# A minibinder along the exposed strand of a bacterial SRPBCC protein

The starting design, a 91-residue minibinder, paired its fourth strand with a strand of the target, a bacterial SRPBCC domain-containing protein. The rest of its sheet rested against neighboring target helices and a loop, while its first helix flanked the strand pair. All structures and outcomes here were computed, so every effect on binding is a prediction rather than a measurement.

Target sequence: MSTEITREIFIEASPETVYPYLTEQDKASQWFGTITEMEGRPGGRFRVGAHEDLMVTGEFVETVPNRKVVFTWGGIEGLAGGESTVEITLRATDGGTHLTLRHYDLPNEKAAENFGQGWVVHAFPLLKLVAEGGSTEERCFRRVPTPRNPSGNGQVA

Starting binder: MDEDLEIALEVIYERSEEFVKKFVGKEIVSFKVVKEVIIKSDNSFYYMAEYEVEAKDGDKIVKVELDARAQLFKDKEGDYWIDYVIATREQ

Predicted starting complex, target first:
Amino acid sequence: MSTEITREIFIEASPETVYPYLTEQDKASQWFGTITEMEGRPGGRFRVGAHEDLMVTGEFVETVPNRKVVFTWGGIEGLAGGESTVEITLRATDGGTHLTLRHYDLPNEKAAENFGQGWVVHAFPLLKLVAEGGSTEERCFRRVPTPRNPSGNGQVA
Amino acid sequence: MDEDLEIALEVIYERSEEFVKKFVGKEIVSFKVVKEVIIKSDNSFYYMAEYEVEAKDGDKIVKVELDARAQLFKDKEGDYWIDYVIATREQ
């Protein structure tokens, strides 16, 4: 079963400024996540994540300079070992870029809603910020401590 | 869920405070959370916030605007991890 989402954002920067943040490792890592590999051309691969169990990998399917990227997106968070496809298009408008993201081949509507929230709440605000001249100053990936259980832990038994 | 969120927020606030102190490198006069959005679903937490920090730089007060973002992940063993980012706007 295939599901699709579409999300949009306006970025106060030209498509020529935005596009490198989609295809160049150093720029993409400022908003996309911890990137250990990225070759932003058709057939190029990428890896995002700081933990082996939480790694997202994909492959660029199509790139049109300053206008469009298409890449696959695989890994965790509602994607049970399958792959989905992300298409990002950039349209020049007065004052900046209208960015449209389509994310399709998703396994179900819950996954679509979860990924859609991630794009809008997490990824897009960072992309907008850095493309408009900001900078990510620090990125940290760390384990969240487990709440203590009054009865102790499993090892005690 | 709410306990995991509270602990994740403590991590976020600790990292934000620690980073702000290091980045500003000056005496902090105020630290304000201007906007804070938390989105929860069955297995996902997303955090977005805007901070305004005022600090002394010699004889003047400078304003630093920061954006904090976080996403919560769950690994194969059921442990939660947080991907935390703090960023500055150009000005």
């Amino acid at each position: 079963m295939s599901t699709e989402i579409t999300r949009e954002i306006f970025i106060e920067a030209s498509p020529e400024t935005v596009y490198p943040y989609l295809t160049e490792q150093d720029k993409a890592s400022q908003w996309f996540g911890t990137i250990t590999e990225m070759e932003g051309r058709p057939g190029g691969r990428f890896r995002v994540g700081a933990h082996e169990d939480l790694m997202v990998t994909g492959e660029f399917v199509e790139t049109v300079p300053n206008r469009k990227v298409v890449f696959t997106w695989g890994g965790i968070e509602g994607l049970a070992g399958g792959e989905s496809t992300v298409e990002i298009t950039l349209r020049a408008t007065d004052g900046g870029t209208h960015l449209t993201l389509r994310h399709y081949d998703l396994p179900n509507e819950k996954a679509a809603e979860n990924f859609g929230q991630g794009w809008v709440v997490h990824a897009f605000p960072l992309l907008k910020l850095v493309a408009e001249g900001g900078s990510t100053e620090e990125r940290c990936f760390r384990r969240v401590p487990t709440p203590r259980n009054p009865s102790g832990n499993g090892q005690v038994a | 869920m709410d306990e995991d969120l509270e602990i994740a927020l403590e991590v976020i606030y600790e990292r934000s405070e620690e980073f702000v102190k290091k980045f500003v490198g000056k005496e902090i006069v105020s630290f304000k959370v201007v906007k804070e959005v938390i989105i929860k679903s069955d297995n996902s937490f997303y955090y977005m916030a805007e901070y305004e920090v005022e600090a002394k730089d010699g004889d003047k007060i400078v304003k630093v605007e920061l954006d904090a973002r976080a996403q919560l992940f769950k690994d194969k063993e059921g442990d939660y991890w947080i991907d935390y980012v703090i960023a500055t706007r150009e000005q």

Backbone hydrogen bonds joined binder residues 80–88 to target residues 135–144. Each variant altered the binder and was compared with its parent, the best design up to that point.

## The sheet face and the loop at position 42

R69M left predicted binding essentially unchanged and was not kept. On the third strand, arginine had lain against target P125 and L126, whereas methionine reached only L126. Removing the charge beside this nonpolar patch was apparently not enough.

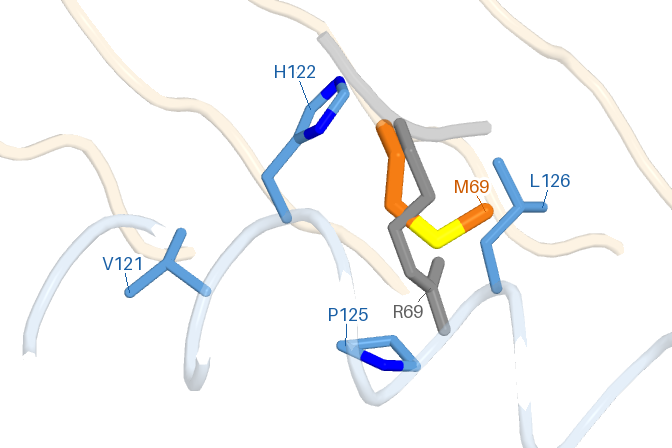
R69M beside target P125 and L126, with the old side chain gray, the new one orange and target residues blue. Only one of the repeated predictions is pictured each time, with dashes for its possible hydrogen bonds; only those that persist from model to model count as bonds in the text.

E3P/D42K was strongly disfavored by the calculation, and no reliable pose emerged. Binder E3 had touched target P147, and D42 had formed a salt bridge with target K110. Proline might have disturbed the start of the helix, or lysine might have repelled K110.

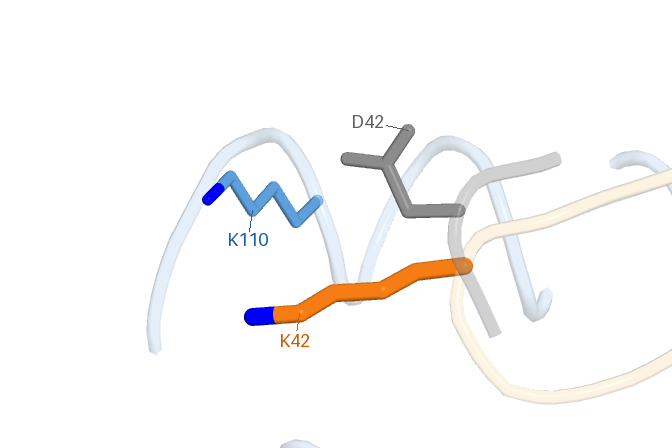
D42K beside target K110.

For E14K/D42N, the predicted effect was large and negative. Helix residue E14 had no consistent target partner, while asparagine at 42 removed the charge that paired with target K110. The variant could not be placed with confidence, leaving the cause uncertain.

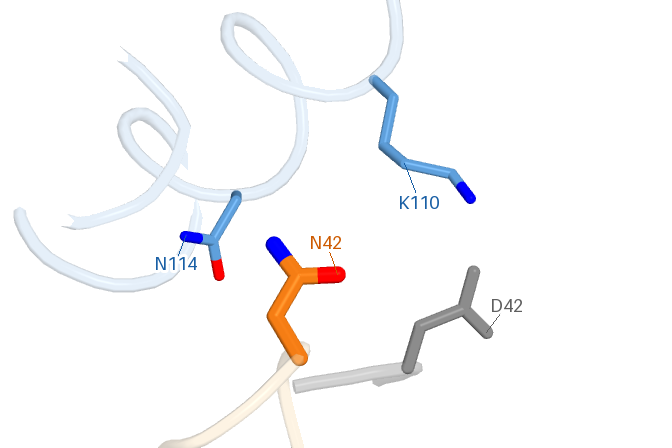
D42N near target K110 and N114, with the variant superimposed on the parent's pose.

R69F was predicted to strengthen binding and became the parent. Phenylalanine kept arginine's contacts with target P125 and L126 and added L129. Its broad ring probably covered this hydrophobic patch more fully than arginine or methionine had.

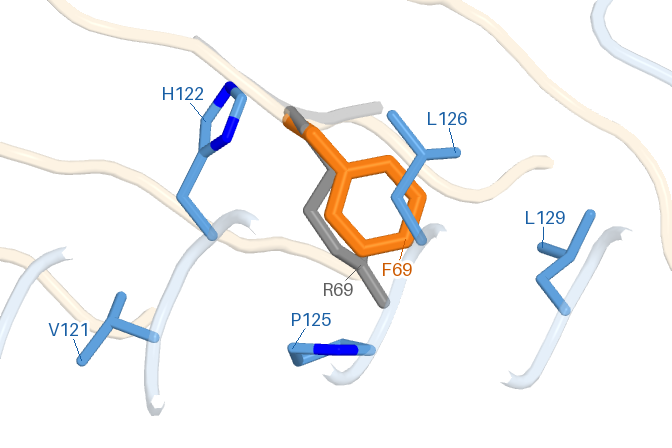
R69F with target P125, L126 and L129.

## The paired strand and its surroundings

The calculation disfavored D4N/Y80H. Binder D4 had only grazed target V144 and P147, and asparagine made no lasting contact. Histidine at 80 preserved tyrosine's backbone hydrogen bond and packing with target V144, so the local contacts offered little explanation.

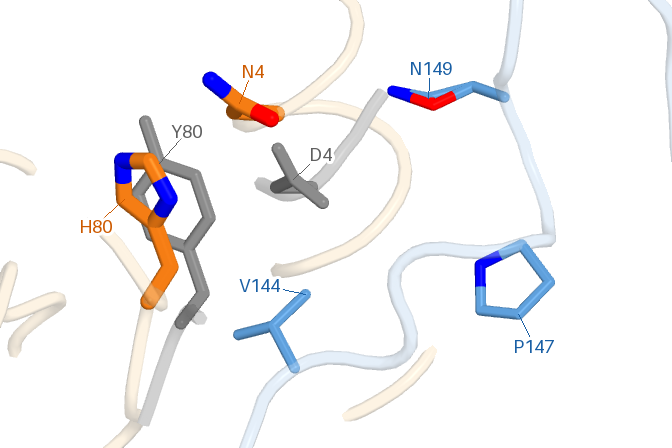
D4N and Y80H near target V144, P147 and N149.

R89L, just past the fourth strand, was predicted to weaken binding greatly. Both side chains touched target L129, which left the loss unexplained at that site. Farther away, binder R15 lost its salt bridge with target E138 and sat near the like-charged target R142, suggesting a wider shift.

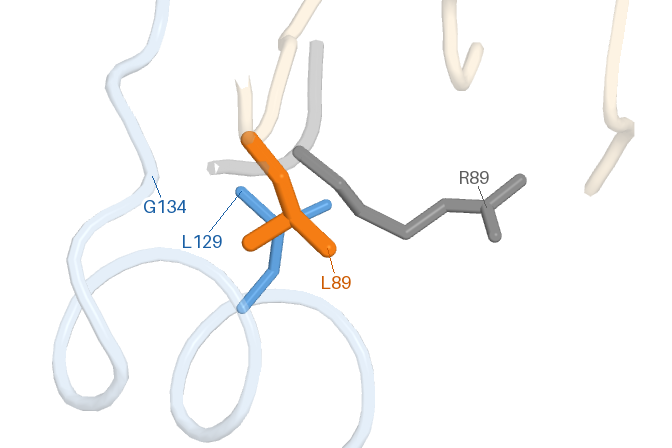
R89L beside target L129 and G134.

Y84K/V85H had a strongly negative predicted effect and gave no dependable pose. In the parent, Y84 had contacted target E138 and C140, while V85 nestled against target L126, T136 and R139. Replacing two good strand formers with charged or polar residues may have disrupted the middle of the pairing.

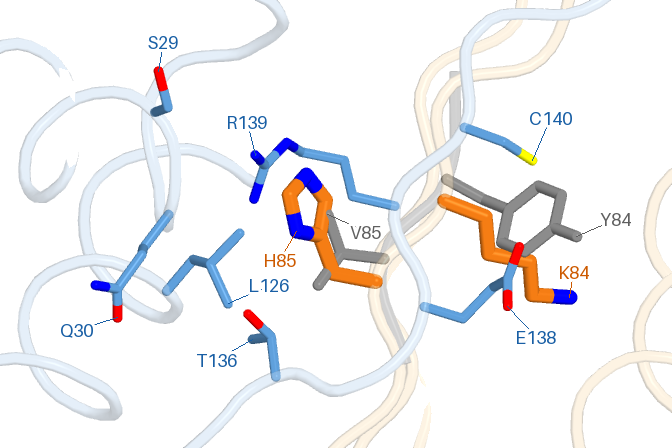
Y84K and V85H among target L126, T136, E138, R139 and C140.

D42F/Y84F was favored by the calculation, and both changes were carried forward. The binder loop traded its salt bridge with target K110 for packing against target E77, G78, A111, N114 and F115. F84 gave up tyrosine's hydrogen bond to target E138 but kept the backbone bond to C140. Burial of the new ring at 42 was a plausible source of the gain, although neither change was tested alone.

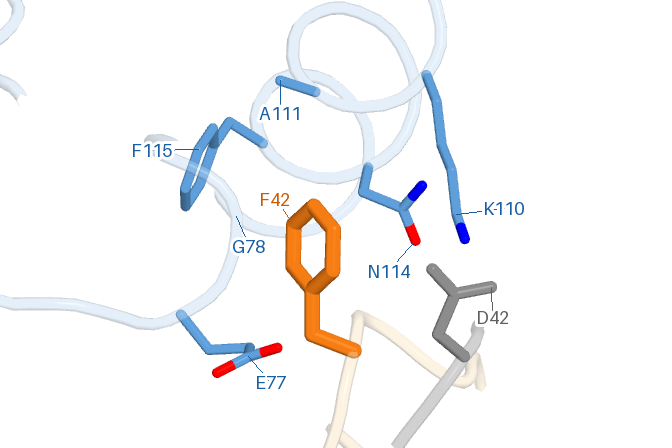
D42F with target E77, G78, K110, A111, N114 and F115.

With F69H/Y80F, predicted binding weakened sharply. Histidine at 69 still met target P125 and L126 but no longer L129, and its polar ring may have suited that patch poorly. Position 80 kept its backbone bond to target V144 while its packing moved from V144 to T146, so either change could have contributed.

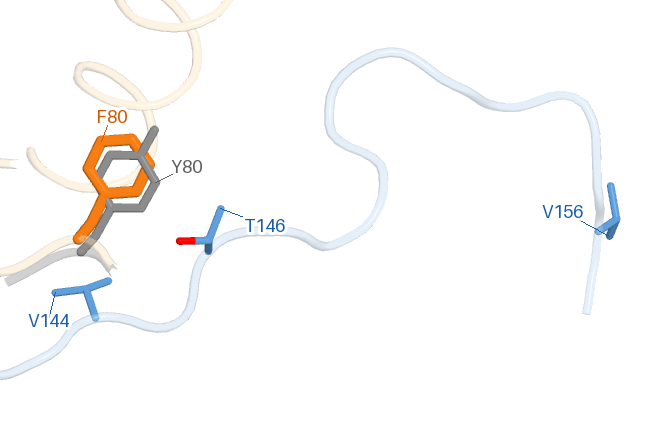
Y80F near target V144 and T146.

## The helix and the sheet's outer contacts

The predicted effect of I7L/E90K was positive, making this variant the new parent. On the helix, isoleucine had touched only target P147, whereas leucine also reached R148 and P150. Position 90 lay against target G133 before and after its charge reversal. Broader packing on the proline-rich stretch may have helped, but its share could not be separated from that of the lysine.

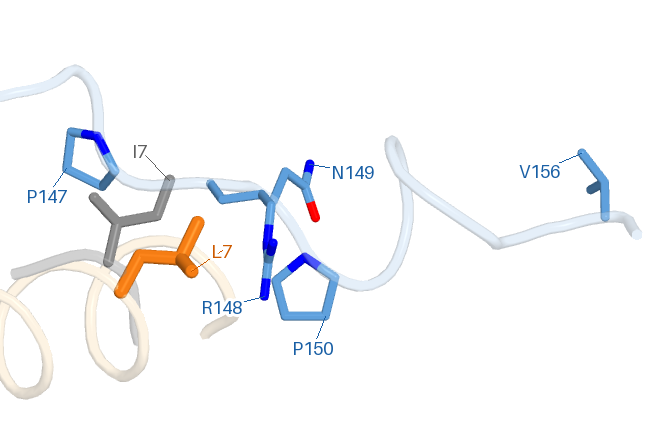
I7L beside target P147, R148 and P150.

W81F/A87E was heavily disfavored by the calculation. Phenylalanine retained tryptophan's packing against target H51, F141, R142 and R143, but lacked the ring nitrogen needed to hydrogen-bond to H51. Glutamate at 87 gained a hydrogen bond to the backbone of target S135, yet lost alanine's contact with T136 and put a charge beside L129. Either the missing bond or the added charge could have been costly.

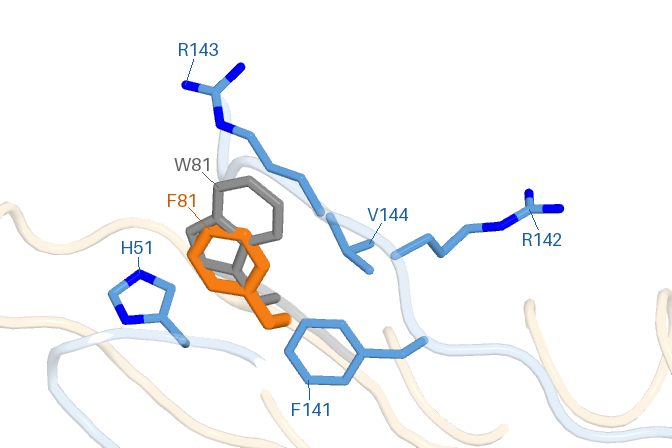
W81F with target H51, F141, R142 and R143.

E10L/K76E was predicted to weaken binding. Helix position 10 went from brushing target R148 to having no regular partner. Binder K76 had packed against target D53 and hydrogen-bonded to it through the backbone. Glutamate lost both interactions and lay near target E77, where repulsion was likely.

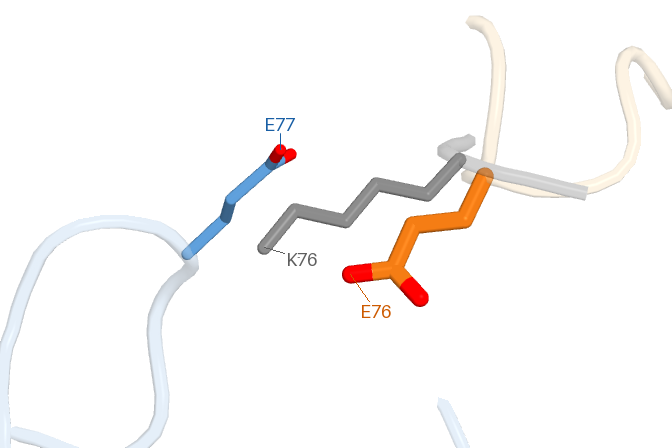
K76E near target E77, with the parent superimposed on the variant's pose.

L7E/F23M made no appreciable difference to the prediction, and the parent was retained. Glutamate kept only target P147 among leucine's partners, and methionine lost the contact that F23 had made with target E137. New interactions, including a salt bridge from binder R15 to target E138, may have compensated.

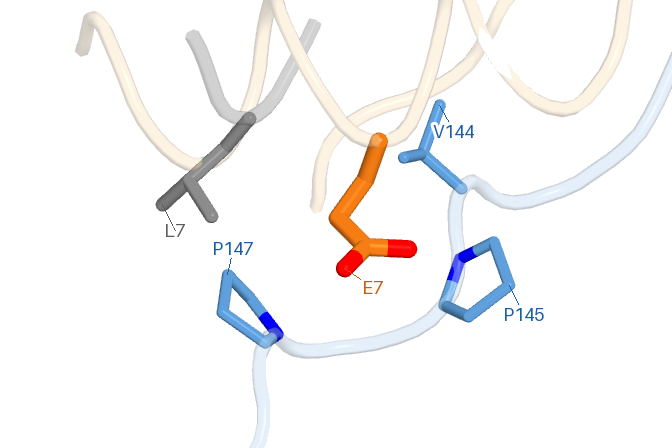
L7E near target V144, P145 and P147, with the parent overlaid on the variant's pose.

For L7E/I82Y, the predicted effect was negative. Binder E7 scarcely reached target P147. Tyrosine at 82 kept isoleucine's backbone bond to target R142 and contact with V144, adding packing against C140 and R142 and another hydrogen bond to R142. Since L7E had been tolerated alongside F23M, the bulkier strand residue was the likelier cause, despite its extra contacts.

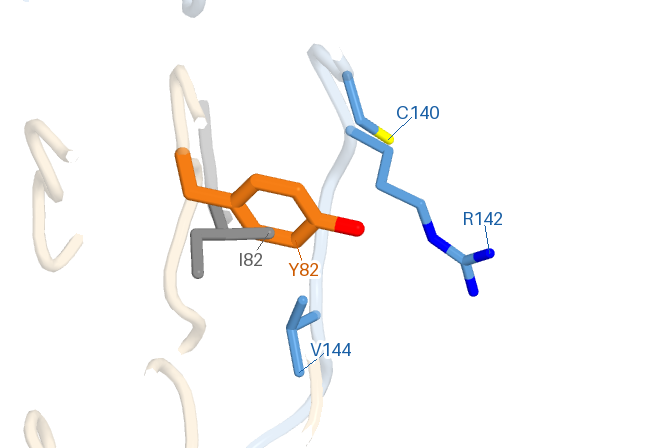
I82Y beside target C140, R142 and V144.

## The third strand and its neighbors

I39T/F69M was roughly neutral in the calculation and was not adopted. On the first strand, threonine preserved isoleucine's packing against target Q117 and V121 and added a hydrogen bond to Q117. Methionine at 69 held target P125 and L126 but lost L129. Given the earlier results at 69, a gain at 39 might have offset a loss there.

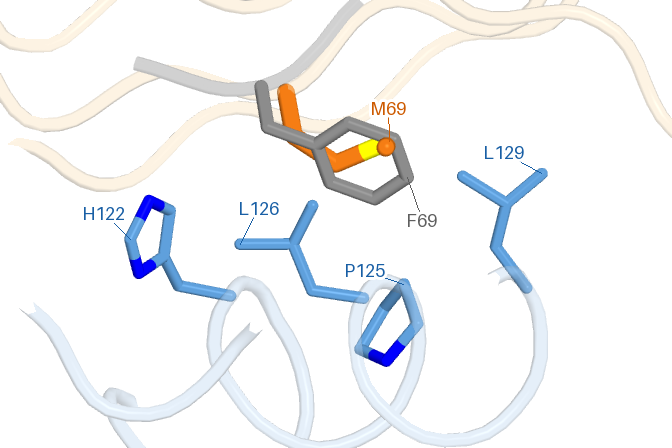
F69M with target H122, P125, L126 and L129.

The calculation strongly disfavored F73H/K76Q. Binder F73 had covered target H51, D53 and L54, whereas histidine found no stable contact. Glutamine at 76 lost the hold on target D53 and only skimmed E77. Together, the changes appeared to loosen the binder from this target loop.

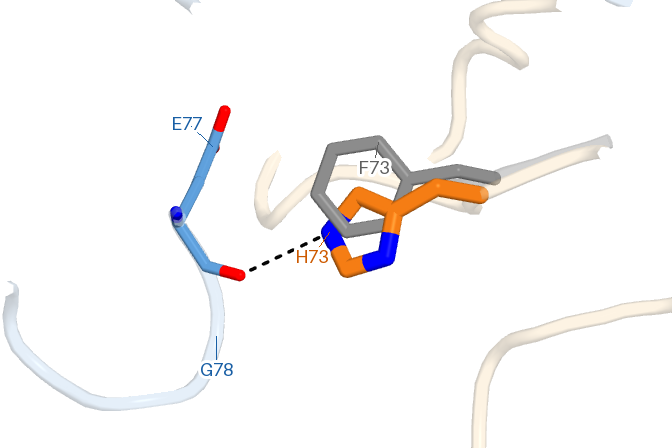
F73H with target E77 and G78, the parent being superimposed on the variant's pose.

Y47H/D75E was predicted to weaken binding. Position 47, on the second strand, lost only a marginal contact with target H122. Binder D75 had hydrogen-bonded to target H51 and packed against H51 and D53, while the longer glutamate merely grazed H51 and R143. Aspartate's short reach may have mattered more than its closeness to the like-charged D53.

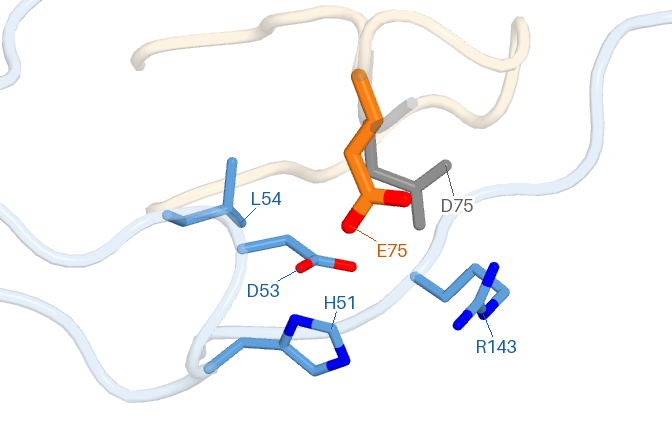
D75E among target H51, D53, L54 and R143.

## What the target wants from a binder

The best design carried I7L/D42F/R69F/Y84F/E90K. The calculation favored it greatly over the starting design, and its interface was modeled with confidence.

Final binder: MDEDLELALEVIYERSEEFVKKFVGKEIVSFKVVKEVIIKSFNSFYYMAEYEVEAKDGDKIVKVELDAFAQLFKDKEGDYWIDFVIATRKQ

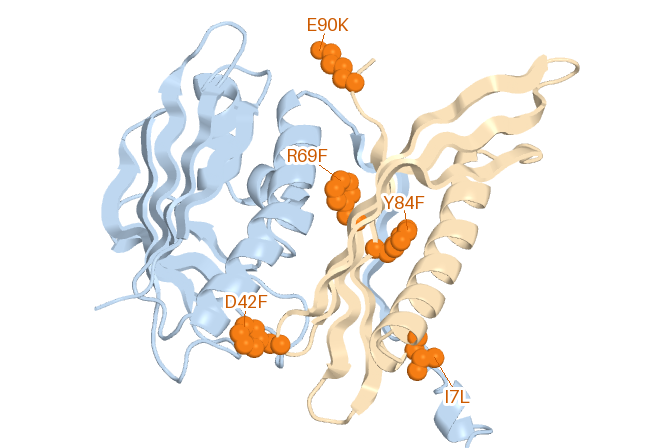
The final complex, with the target pale blue, the binder pale orange and side chains that differ from the start shown as orange spheres.

The predictions favored a binder strand paired with target residues 135–144 and supported by aromatic side chains. The clearest case was phenylalanine at binder position 69, over target P125, L126 and L129. Paired changes also supported phenylalanine at 42 against target N114 and F115, and less firmly leucine at 7 near target P147. Around target H51–L54, the preferred binder residues were hydrophobic F73, short acidic D75, basic K76 and W81 with its hydrogen-bonding ring. Along and just beyond the paired strand, the predictions favored keeping Y80, the compact nonpolar I82, V85 and A87, and R89.

Disfavored variants had histidine at binder position 69, 73, 80 or 85, glutamate at 75, 76 or 87, lysine or asparagine at 42, lysine at 84, tyrosine at 82, or leucine at 89. Only the last of these was tested alone, so the other cautions remained tentative.